Fitting a minibinder to a thioredoxin domain-containing protein

The starting design is a 75-residue helical minibinder that lays its second and third helices against a short helix and neighbouring loops of its target, a thioredoxin domain-containing protein from Pseudomonadota. All structures here, and all changes in binding, come from prediction and not from measurement.

Target sequence, possibly one domain of the protein: MRLSLFLALLLGLATVGPAKADPLPFERGSWAKLSAAHAGQPTVIHFWGLTCAPCLVEMPQWAALKKARPDMRLVLVAADPVPQDPERLDATLARFGLDKAESWSFTDRFYERLRYEIDPAWAGELPRTVMIDRDGKATVLPGVADLAQVRQWLDAQSKSH

Starting binder: DEDEGLTEEERKKKVEKTERKAKKAIARWKRTKGKDEKESEKADLEVQKYVRKLDRLDPGNGKREHKIMKLLEDV

This is the structural model for those sequences.
């Protein structure tokens, strides 16, 4: 009886973890769903892409920051103008040690609608970082982020707790 | 690329024509979604084609983009 409860507890823990590595599909309406799912929690949303060389160059820095700050709620969104193979996206994140972060990828062919829904002022340039505080206020870092700024933002969110 | 070498006046006329085609495709998409799946998909692809063409012809025009995208939100 206790061995069965122990096995059920272990199985329960295994079922809570990420069972699927594939990125979540990002379609028309997904930005609202993603934002709502993280409402009230300071969240760092980082837009990258397989077709974005500077994105790939900076990935080790993001991985190092996440390791140093495991409390950072990091969401990765692959925002290539043309949908990419989800297995290649997952393999790329795994290569950089970011495969445990919540991951989305643009799968809707209407790319212009997706980028518009995220931010009407954004033309889709990558990389891009959007940091949303617990009140829903967004701070945007266009281009290769100075991760010291991300760290300072994270510290500020802890103080306002 | 048939859009290379346009005068400013020719480019503006082509933008206006393409915008009218986009609005027409959006209207067809609205009429057919949930009723005629094949025509709805065709209209949706035409919307995407014309929006992409507008981005080439008139890059960075946030006001025009907002107007077009707002039509897609009005169901």
């Amino acid at each position: 009886m206790r061995l069965s409860l122990f096995l059920a507890l272990l199985l329960g823990l295994a079922t809570v973890g990420p069972a699927k590595a594939d990125p979540l599909p990002f379609e028309r309406g997904s930005w609202a769903k993603l934002s709502a799912a993280h409402a009230g929690q300071p969240t760092v949303i980082h837009f990258w892409g397989l077709t974005c060389a500077p994105c790939l160059v900076e990935m080790p820095q993001w991985a190092a920051l996440k390791k140093a700050r495991p409390d950072m709620r990091l969401v990765l969104v692959a925002a290539d103008p043309v949908p990419q193979d989800p297995e290649r996206l997952d393999a790329t994140l795994a290569r950089f040690g970011l495969d445990k972060a919540e991951s989305w990828s643009f799968t809707d062919r209407f790319y212009e609608r997706l980028r518009y829904e995220i931010d009407p002022a954004w033309a889709g340039e990558l990389p891009r970082t959007v940091m949303i505080d617990r009140d829903g206020k967004a701070t945007v870092l266009p281009g290769v982020a100075d991760l010291a700024q991300v760290r300072q933002w994270l510290d500020a969110q802890s103080k306002s707790h | 690329d048939e859009d290379e070498g346009l005068t400013e006046e020719e480019r503006k006329k082509k933008v206006e024509k393409t915008e009218r085609k986009a609005k027409k495709a959006i209207a067809r998409w609205k009429r057919t979604k949930g009723k005629d799946e094949k025509e709805s998909e065709k209209a949706d692809l035409e919307v995407q084609k014309y929006v992409r063409k507008l981005d080439r012809l008139d890059p960075g025009n946030g006001k025009r983009e907002h107007k077009i995208m707002k039509l897609l939100e009005d169901v």

The binder's Val47, Gln48, Val51, Met69 and Leu72 gather around the target's Phe110, while Glu65, His66 and Met69 meet the target's Tyr116. Salt bridges link binder Asp44 to target Arg28, Arg52 to Glu112, Asp55 and Glu65 to Arg115, and Glu73 to Arg113. Every replacement is in the binder, and each round is built on and compared with the best design so far.

Q: What does p.Asp44Glu + p.Glu73Arg do to the starting design?

A: It comes out behind in the prediction. The longer Glu44 trades the salt bridge to the target's Arg28 for one to Arg109, but lies near the like-charged Asp108. Reversing the charge at 73 removes the bridge to the target's Arg113, and the binder's Met69 loses touch with Phe110. New contacts elsewhere apparently fail to compensate.

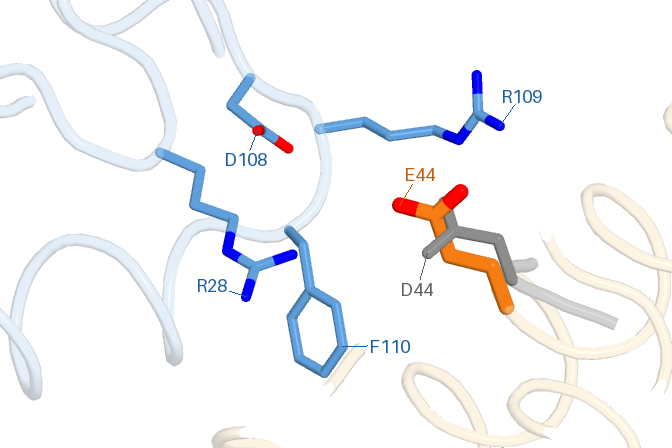
The p.Asp44Glu replacement near target Arg28, Asp108, Arg109 and Phe110, with the old side chain gray, the new one orange and target residues blue. In every panel, a dashed line is a polar contact in that particular model; the text counts only contacts that most of the models share.

Q: How does p.Glu65Ile + p.Glu73Ile fare?

A: Computed binding goes down. Both glutamates give up their salt bridges, to the target's Arg115 and Arg113. Ile73 rests against Arg113 and Tyr116, but Ile65 finds no lasting partner. Hydrocarbon side chains cannot take over these polar interactions, which may explain the loss.

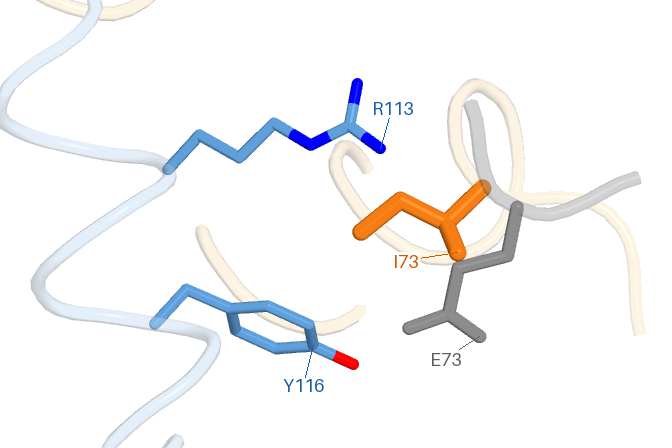
The p.Glu73Ile replacement beside target Arg113 and Tyr116.

Q: What follows from p.Gln48Asp + p.Glu65Asp?

A: The variant underperforms badly in silico and cannot be placed reliably on the target. Aspartate at 48 would put a charge where glutamine lay against the target's Phe110 ring, and at 65 it might be too short to reach Arg115. Either could be responsible.

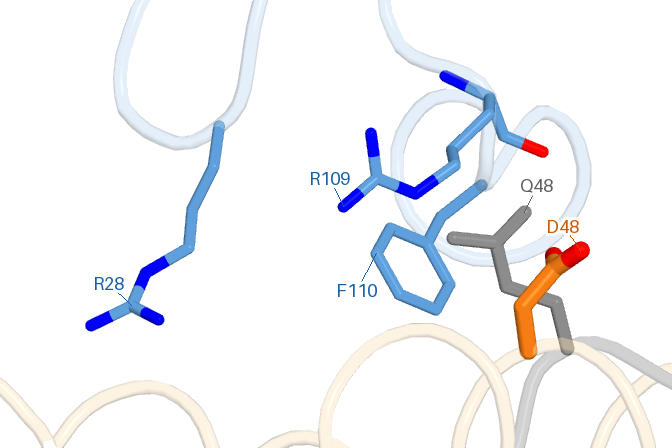
The p.Gln48Asp replacement with target Arg28, Arg109 and Phe110.

Q: And p.Arg52Leu + p.Met69Val?

A: This comes out far behind in the prediction, with no dependable bound arrangement. Leucine cannot reproduce Arg52's salt bridge to the target's Glu112 or its hydrogen bond to the Arg109 backbone. Valine is probably too short to span the target's Phe110, Glu112, Arg113 and Tyr116 as methionine does.

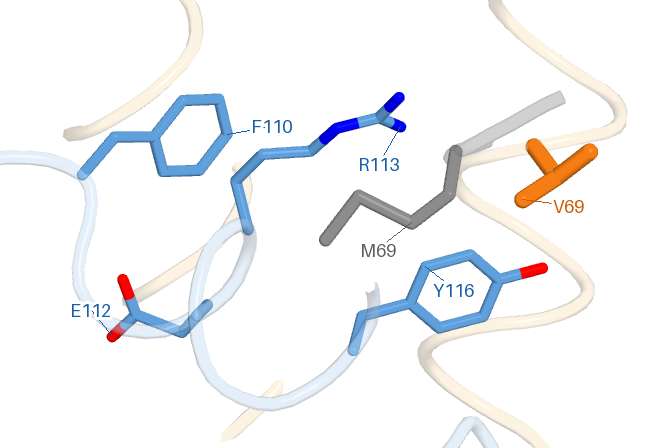
The p.Met69Val variant laid onto the earlier pose, by target Phe110, Glu112, Arg113 and Tyr116.

Q: What happens with p.His66Ala + p.Met69Phe?

A: Computed binding goes up, and both replacements are carried forward. Phe69 covers the same target residues as methionine, though its backbone hydrogen bond to Arg113 is gone. Ala66 gives up histidine's hydrogen bond to Tyr116, and the binder's Val51 and Arg52 lose contacts too. A broad, rigid ring may suit this partly aromatic surface, perhaps helped by a smaller neighbour, but the two effects cannot be separated.

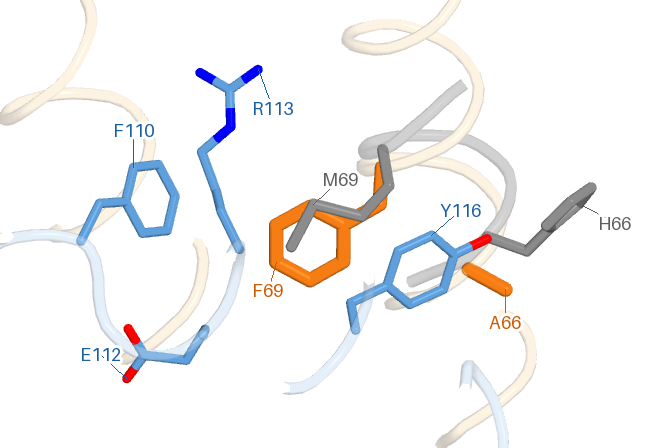
The p.His66Ala + p.Met69Phe replacements facing target Phe110, Glu112, Arg113 and Tyr116.

Q: Where does p.Glu41Asp + p.Val47Thr leave the design?

A: It underperforms in silico and is set aside. Neither acid at 41 holds on to the target, and Thr47 lies against the target's Phe110 just as valine does. The binder's Val51 even regains contact with Glu112, so the contacts do not explain the drop.

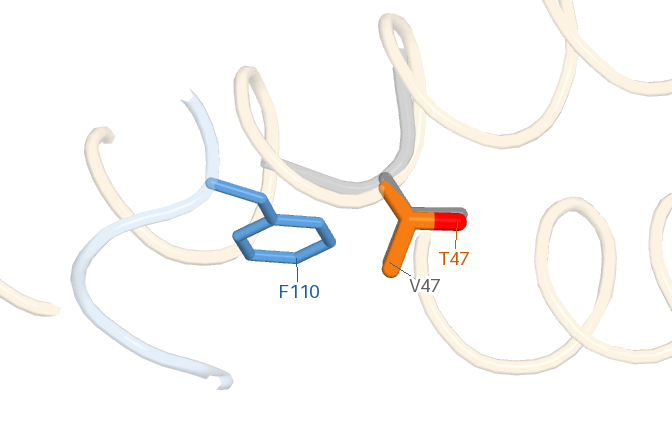
The p.Val47Thr replacement next to target Phe110.

Q: What comes of p.Lys12Glu + p.Glu65Asn?

A: The pair comes out far ahead in the prediction and joins the best design so far. Position 12, in the first helix, has no regular target contact before or after. At 65, the salt bridge to the target's Arg115 gives way to an amide that nestles against Tyr116 and Pro120, hydrogen bonding to the tyrosine and the proline's backbone.

The binder shifts: its Val51 now meets Phe110 and Tyr116, Arg52 recovers its bond to the Arg109 backbone, and Asp44 leaves Arg28. Asparagine can donate hydrogen bonds, unlike isoleucine or a charged carboxylate, so it is the likelier contributor, though it is not tested alone.

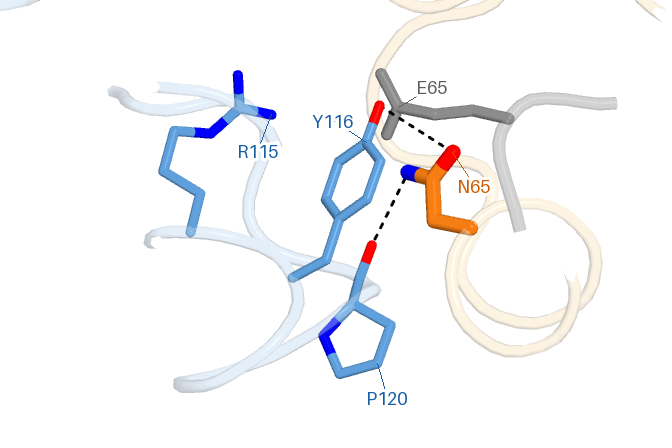
The p.Glu65Asn replacement among target Arg115, Tyr116 and Pro120.

Q: How does the design respond to p.Arg52Asn + p.Leu72Ser?

A: Computed binding falls sharply, and the model settles on no trustworthy complex. Asparagine lacks the charge and reach with which Arg52 engages the target's Glu112 and Arg109 backbone. Serine would strip away much of the nonpolar surface that Leu72 presents to Phe110 and Arg113.

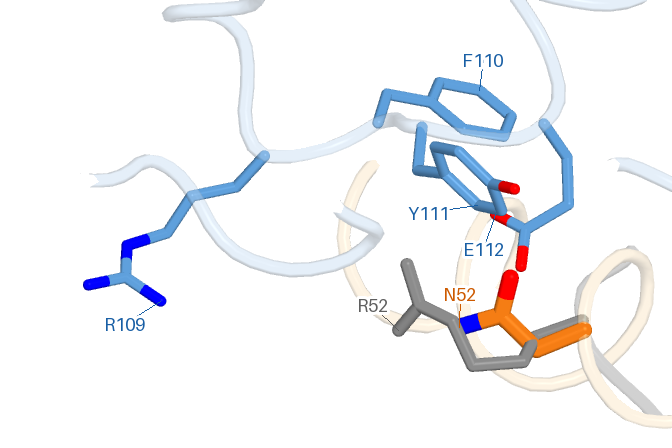
The p.Arg52Asn variant laid onto the earlier pose, near target Arg109, Phe110, Tyr111 and Glu112.

Q: What about p.Glu41Asp + p.Gly62Ala?

A: The prediction is about level, and the pair is not kept. Position 41 again makes no lasting contact. Alanine's methyl group turns a faint brush with the target's Pro120 and Ala121 into real contact, yet brings no evident net gain.

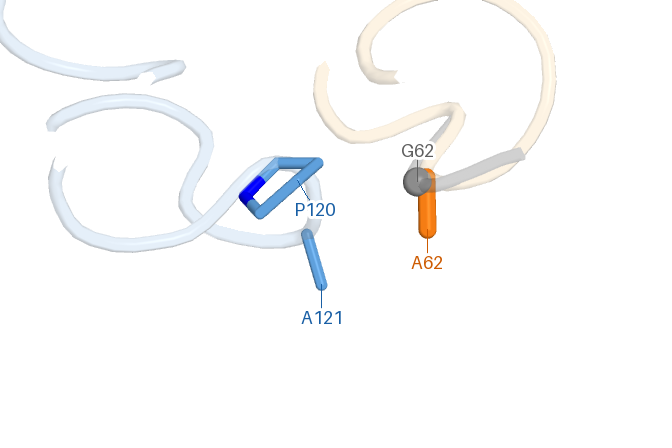
The p.Gly62Ala replacement beside target Pro120 and Ala121.

Q: What is the effect of p.Gln48Ile + p.Phe69Tyr?

A: The variant underperforms by a wide margin in silico. Ile48 keeps the target's Phe110 and adds Arg109. Phe69, which now lies against Arg113, Tyr116 and Glu117, becomes a tyrosine touching only Tyr116 and Pro120. The added hydroxyl may push the ring out of its seat, though losing glutamine could matter as much.

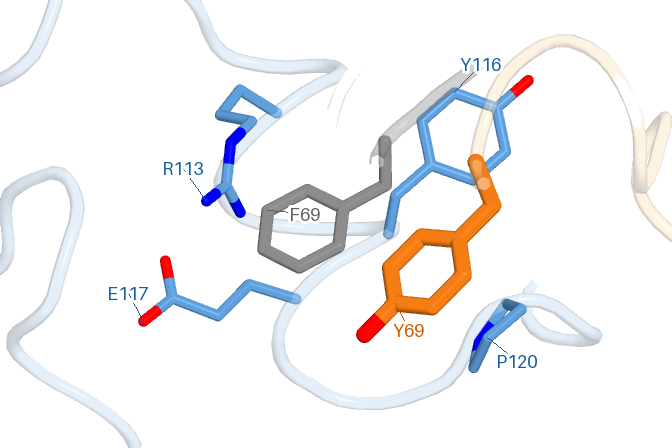
The p.Phe69Tyr replacement with target Arg113, Tyr116, Glu117 and Pro120.

Q: What does p.Glu41Asp + p.Val47Thr do in the present design?

A: This time it outperforms in silico, and both replacements are kept. Asp41 still has no steady partner, and Thr47, similar in shape to valine, stays against the target's Phe110. The contacts offer no explanation. This pair lowered computed binding before Glu12 and Asn65 arrived, so its effect seems to depend on the surrounding design.

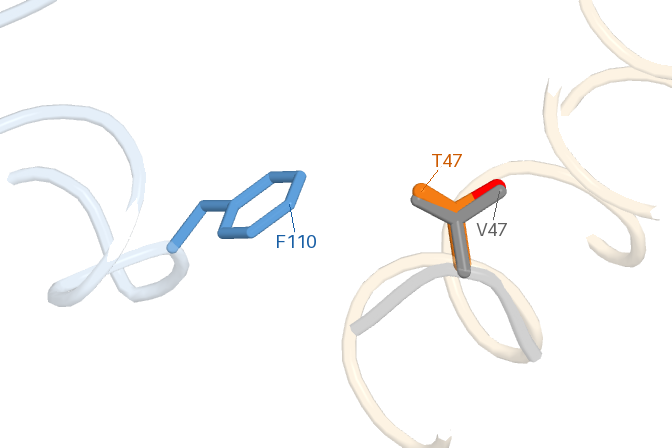
The p.Val47Thr replacement against target Phe110.

Q: How does p.Thr47Met + p.Val75Asp turn out?

A: Computed binding drops steeply. Met47 still touches the target's Phe110, but at the binder's tip Asp75 loses valine's backbone hydrogen bond to Arg28. The binder moves, gaining some contacts while its Val51 and Asp55 let go of Tyr116. The longer methionine may be prying the helix from its position.

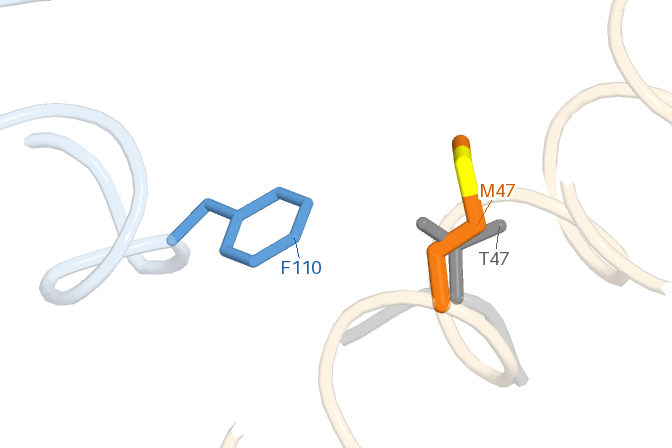
The p.Thr47Met replacement by target Phe110.

Q: What happens with p.Gln48Leu + p.Phe69His?

A: It lands far behind in the prediction, and its placement is uncertain. Leucine removes the amide beside the target's Phe110. Histidine offers a smaller, more polar ring to Arg113, Tyr116 and Glu117, and like tyrosine it may be a poor stand-in for a wholly nonpolar one.

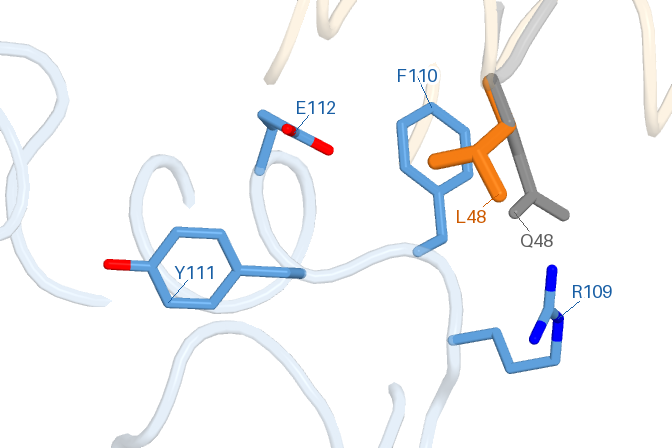
The p.Gln48Leu variant laid onto the earlier pose, near target Arg109, Phe110, Tyr111 and Glu112.

Q: And p.Gln48Tyr + p.Gly60Phe?

A: In silico it underperforms heavily, yielding no credible docked structure. Tyr48 would bring a bulky ring up to the target's Phe110. Gly60 sits in a binder loop that skims the target's Pro120, Ala121 and Ala123, where phenylalanine might crowd the surface or restrict the turn.

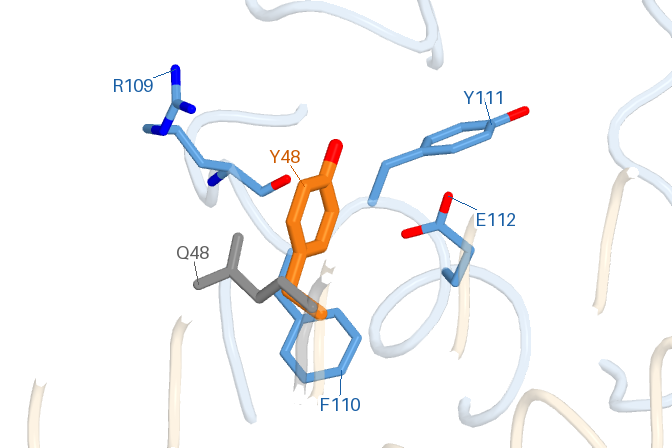
The p.Gln48Tyr variant laid onto the earlier pose, alongside target Arg109, Phe110, Tyr111 and Glu112.

Q: What results from p.Gln48Arg + p.Ala66Gly?

A: Computed binding goes far down. Arg48 touches the target's Phe110 and Arg109, while Gly66 loses alanine's contact with Pro120 and could loosen the helix. Despite gains elsewhere, the binder's Val51 parts from Glu112 and Tyr116, and Arg52 loses its bond to the Arg109 backbone. Touching Phe110 from position 48 does not appear to be enough.

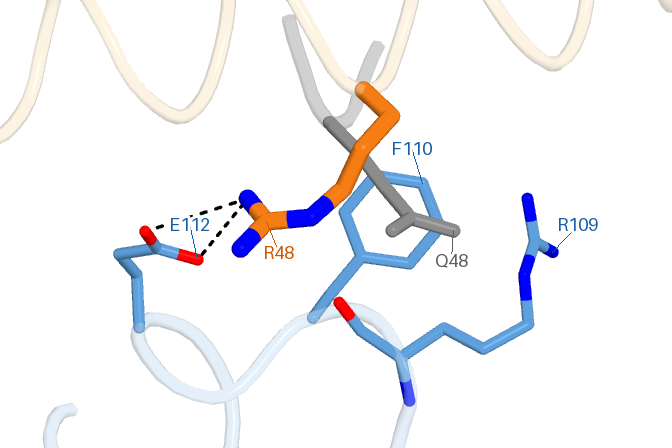
The p.Gln48Arg replacement near target Arg109, Phe110 and Glu112.

Q: How does p.Leu72Thr + p.Asp74Leu compare?

A: It trails far behind in the prediction, with no convincing fit to the target. Leu72 lies against the target's Phe110 and Arg113 and makes a backbone hydrogen bond with the latter, and the shorter threonine probably cannot fill that space. Asp74 only grazes Arg28, though its charge may still matter.

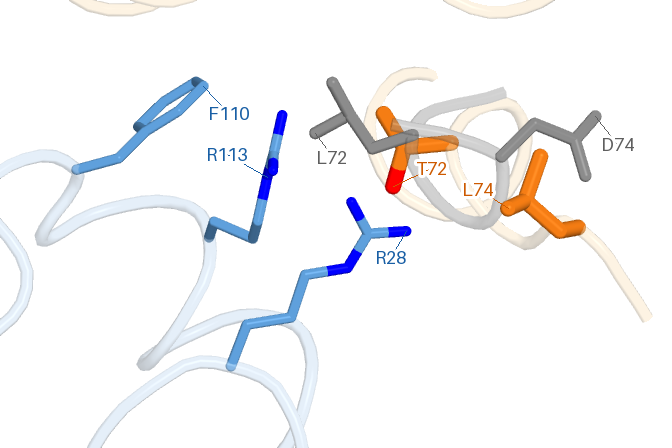
The p.Leu72Thr + p.Asp74Leu replacements with target Arg28, Phe110 and Arg113.

Q: What does p.Leu72Ile + p.Val75Thr bring?

A: A large fall in computed binding. Ile72 keeps contact with the target's Phe110 and Arg113 but loses the backbone hydrogen bond, and Thr75 loses the one to Arg28. Isoleucine branches closer to the main chain than leucine, so shape may count here as well as hydrophobicity.

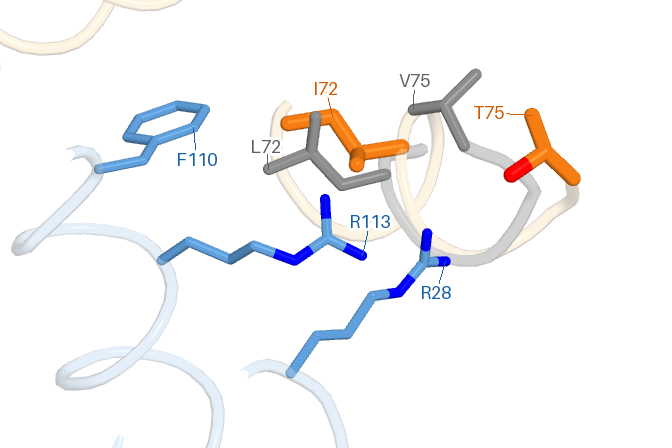
The p.Leu72Ile + p.Val75Thr replacements facing target Arg28, Phe110 and Arg113.

Q: What is the outcome of p.Gln48Ile + p.Val51Leu?

A: The variant underperforms severely in silico. It binds in a different modelled orientation, with Ile48 against the target's Glu112, Arg113 and Tyr116, and Leu51 against Tyr116 alone. Both positions have left Phe110, suggesting that the original arrangement does not accommodate this pair.

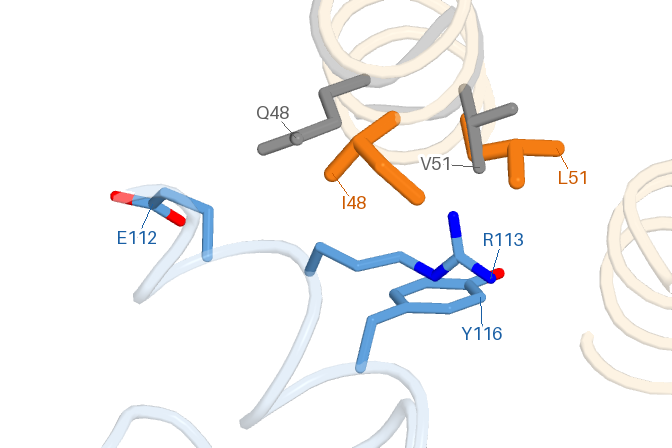
The p.Gln48Ile + p.Val51Leu replacements, with the old binder laid onto the new pose, by target Glu112, Arg113 and Tyr116.

The best design overall carries p.Lys12Glu + p.Glu41Asp + p.Val47Thr + p.His66Ala + p.Glu65Asn + p.Met69Phe. It comes out far ahead of the start in the prediction, and its interface is modelled with confidence.

Final binder: DEDEGLTEEEREKKVEKTERKAKKAIARWKRTKGKDEKESDKADLETQKYVRKLDRLDPGNGKRNAKIFKLLEDV

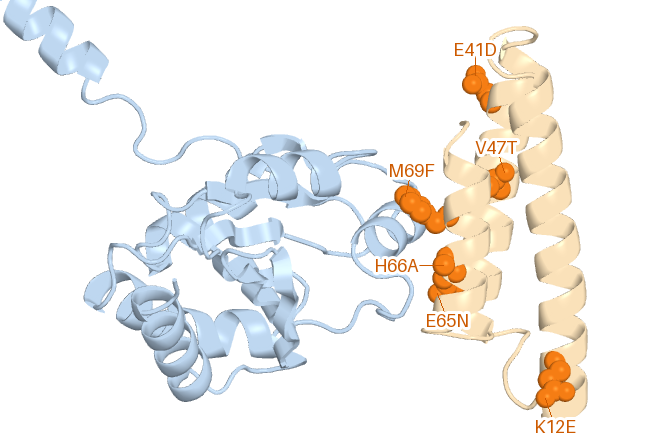
The whole final complex, with the target pale blue, the binder pale orange and side chains that differ from the start as orange spheres.

What does this target want? Because the replacements come in pairs, preferences at single positions remain inferences. The predictions favor enclosing the target's Phe110 with a compact residue at binder position 47, glutamine at 48, valine at 51 and leucine at 72. Around the target's Tyr116 and Pro120, they favor a hydrogen-bonding asparagine at 65, a small alanine at 66 and a nonpolar phenylalanine ring at 69. The best design also keeps Arg52 paired with the target's Glu112, Asp55 paired with Arg115, and backbone hydrogen bonds from its tail to Arg28.

The predictions argue against replacing Gln48, Arg52, Leu72 or Val75, since every variant that does so falls far behind. They also discourage a short side chain or polar ring at 69, and extra bulk at 47 or 51. What they favor is close-fitting side chains around Phe110 and Tyr116, held by well-placed polar contacts.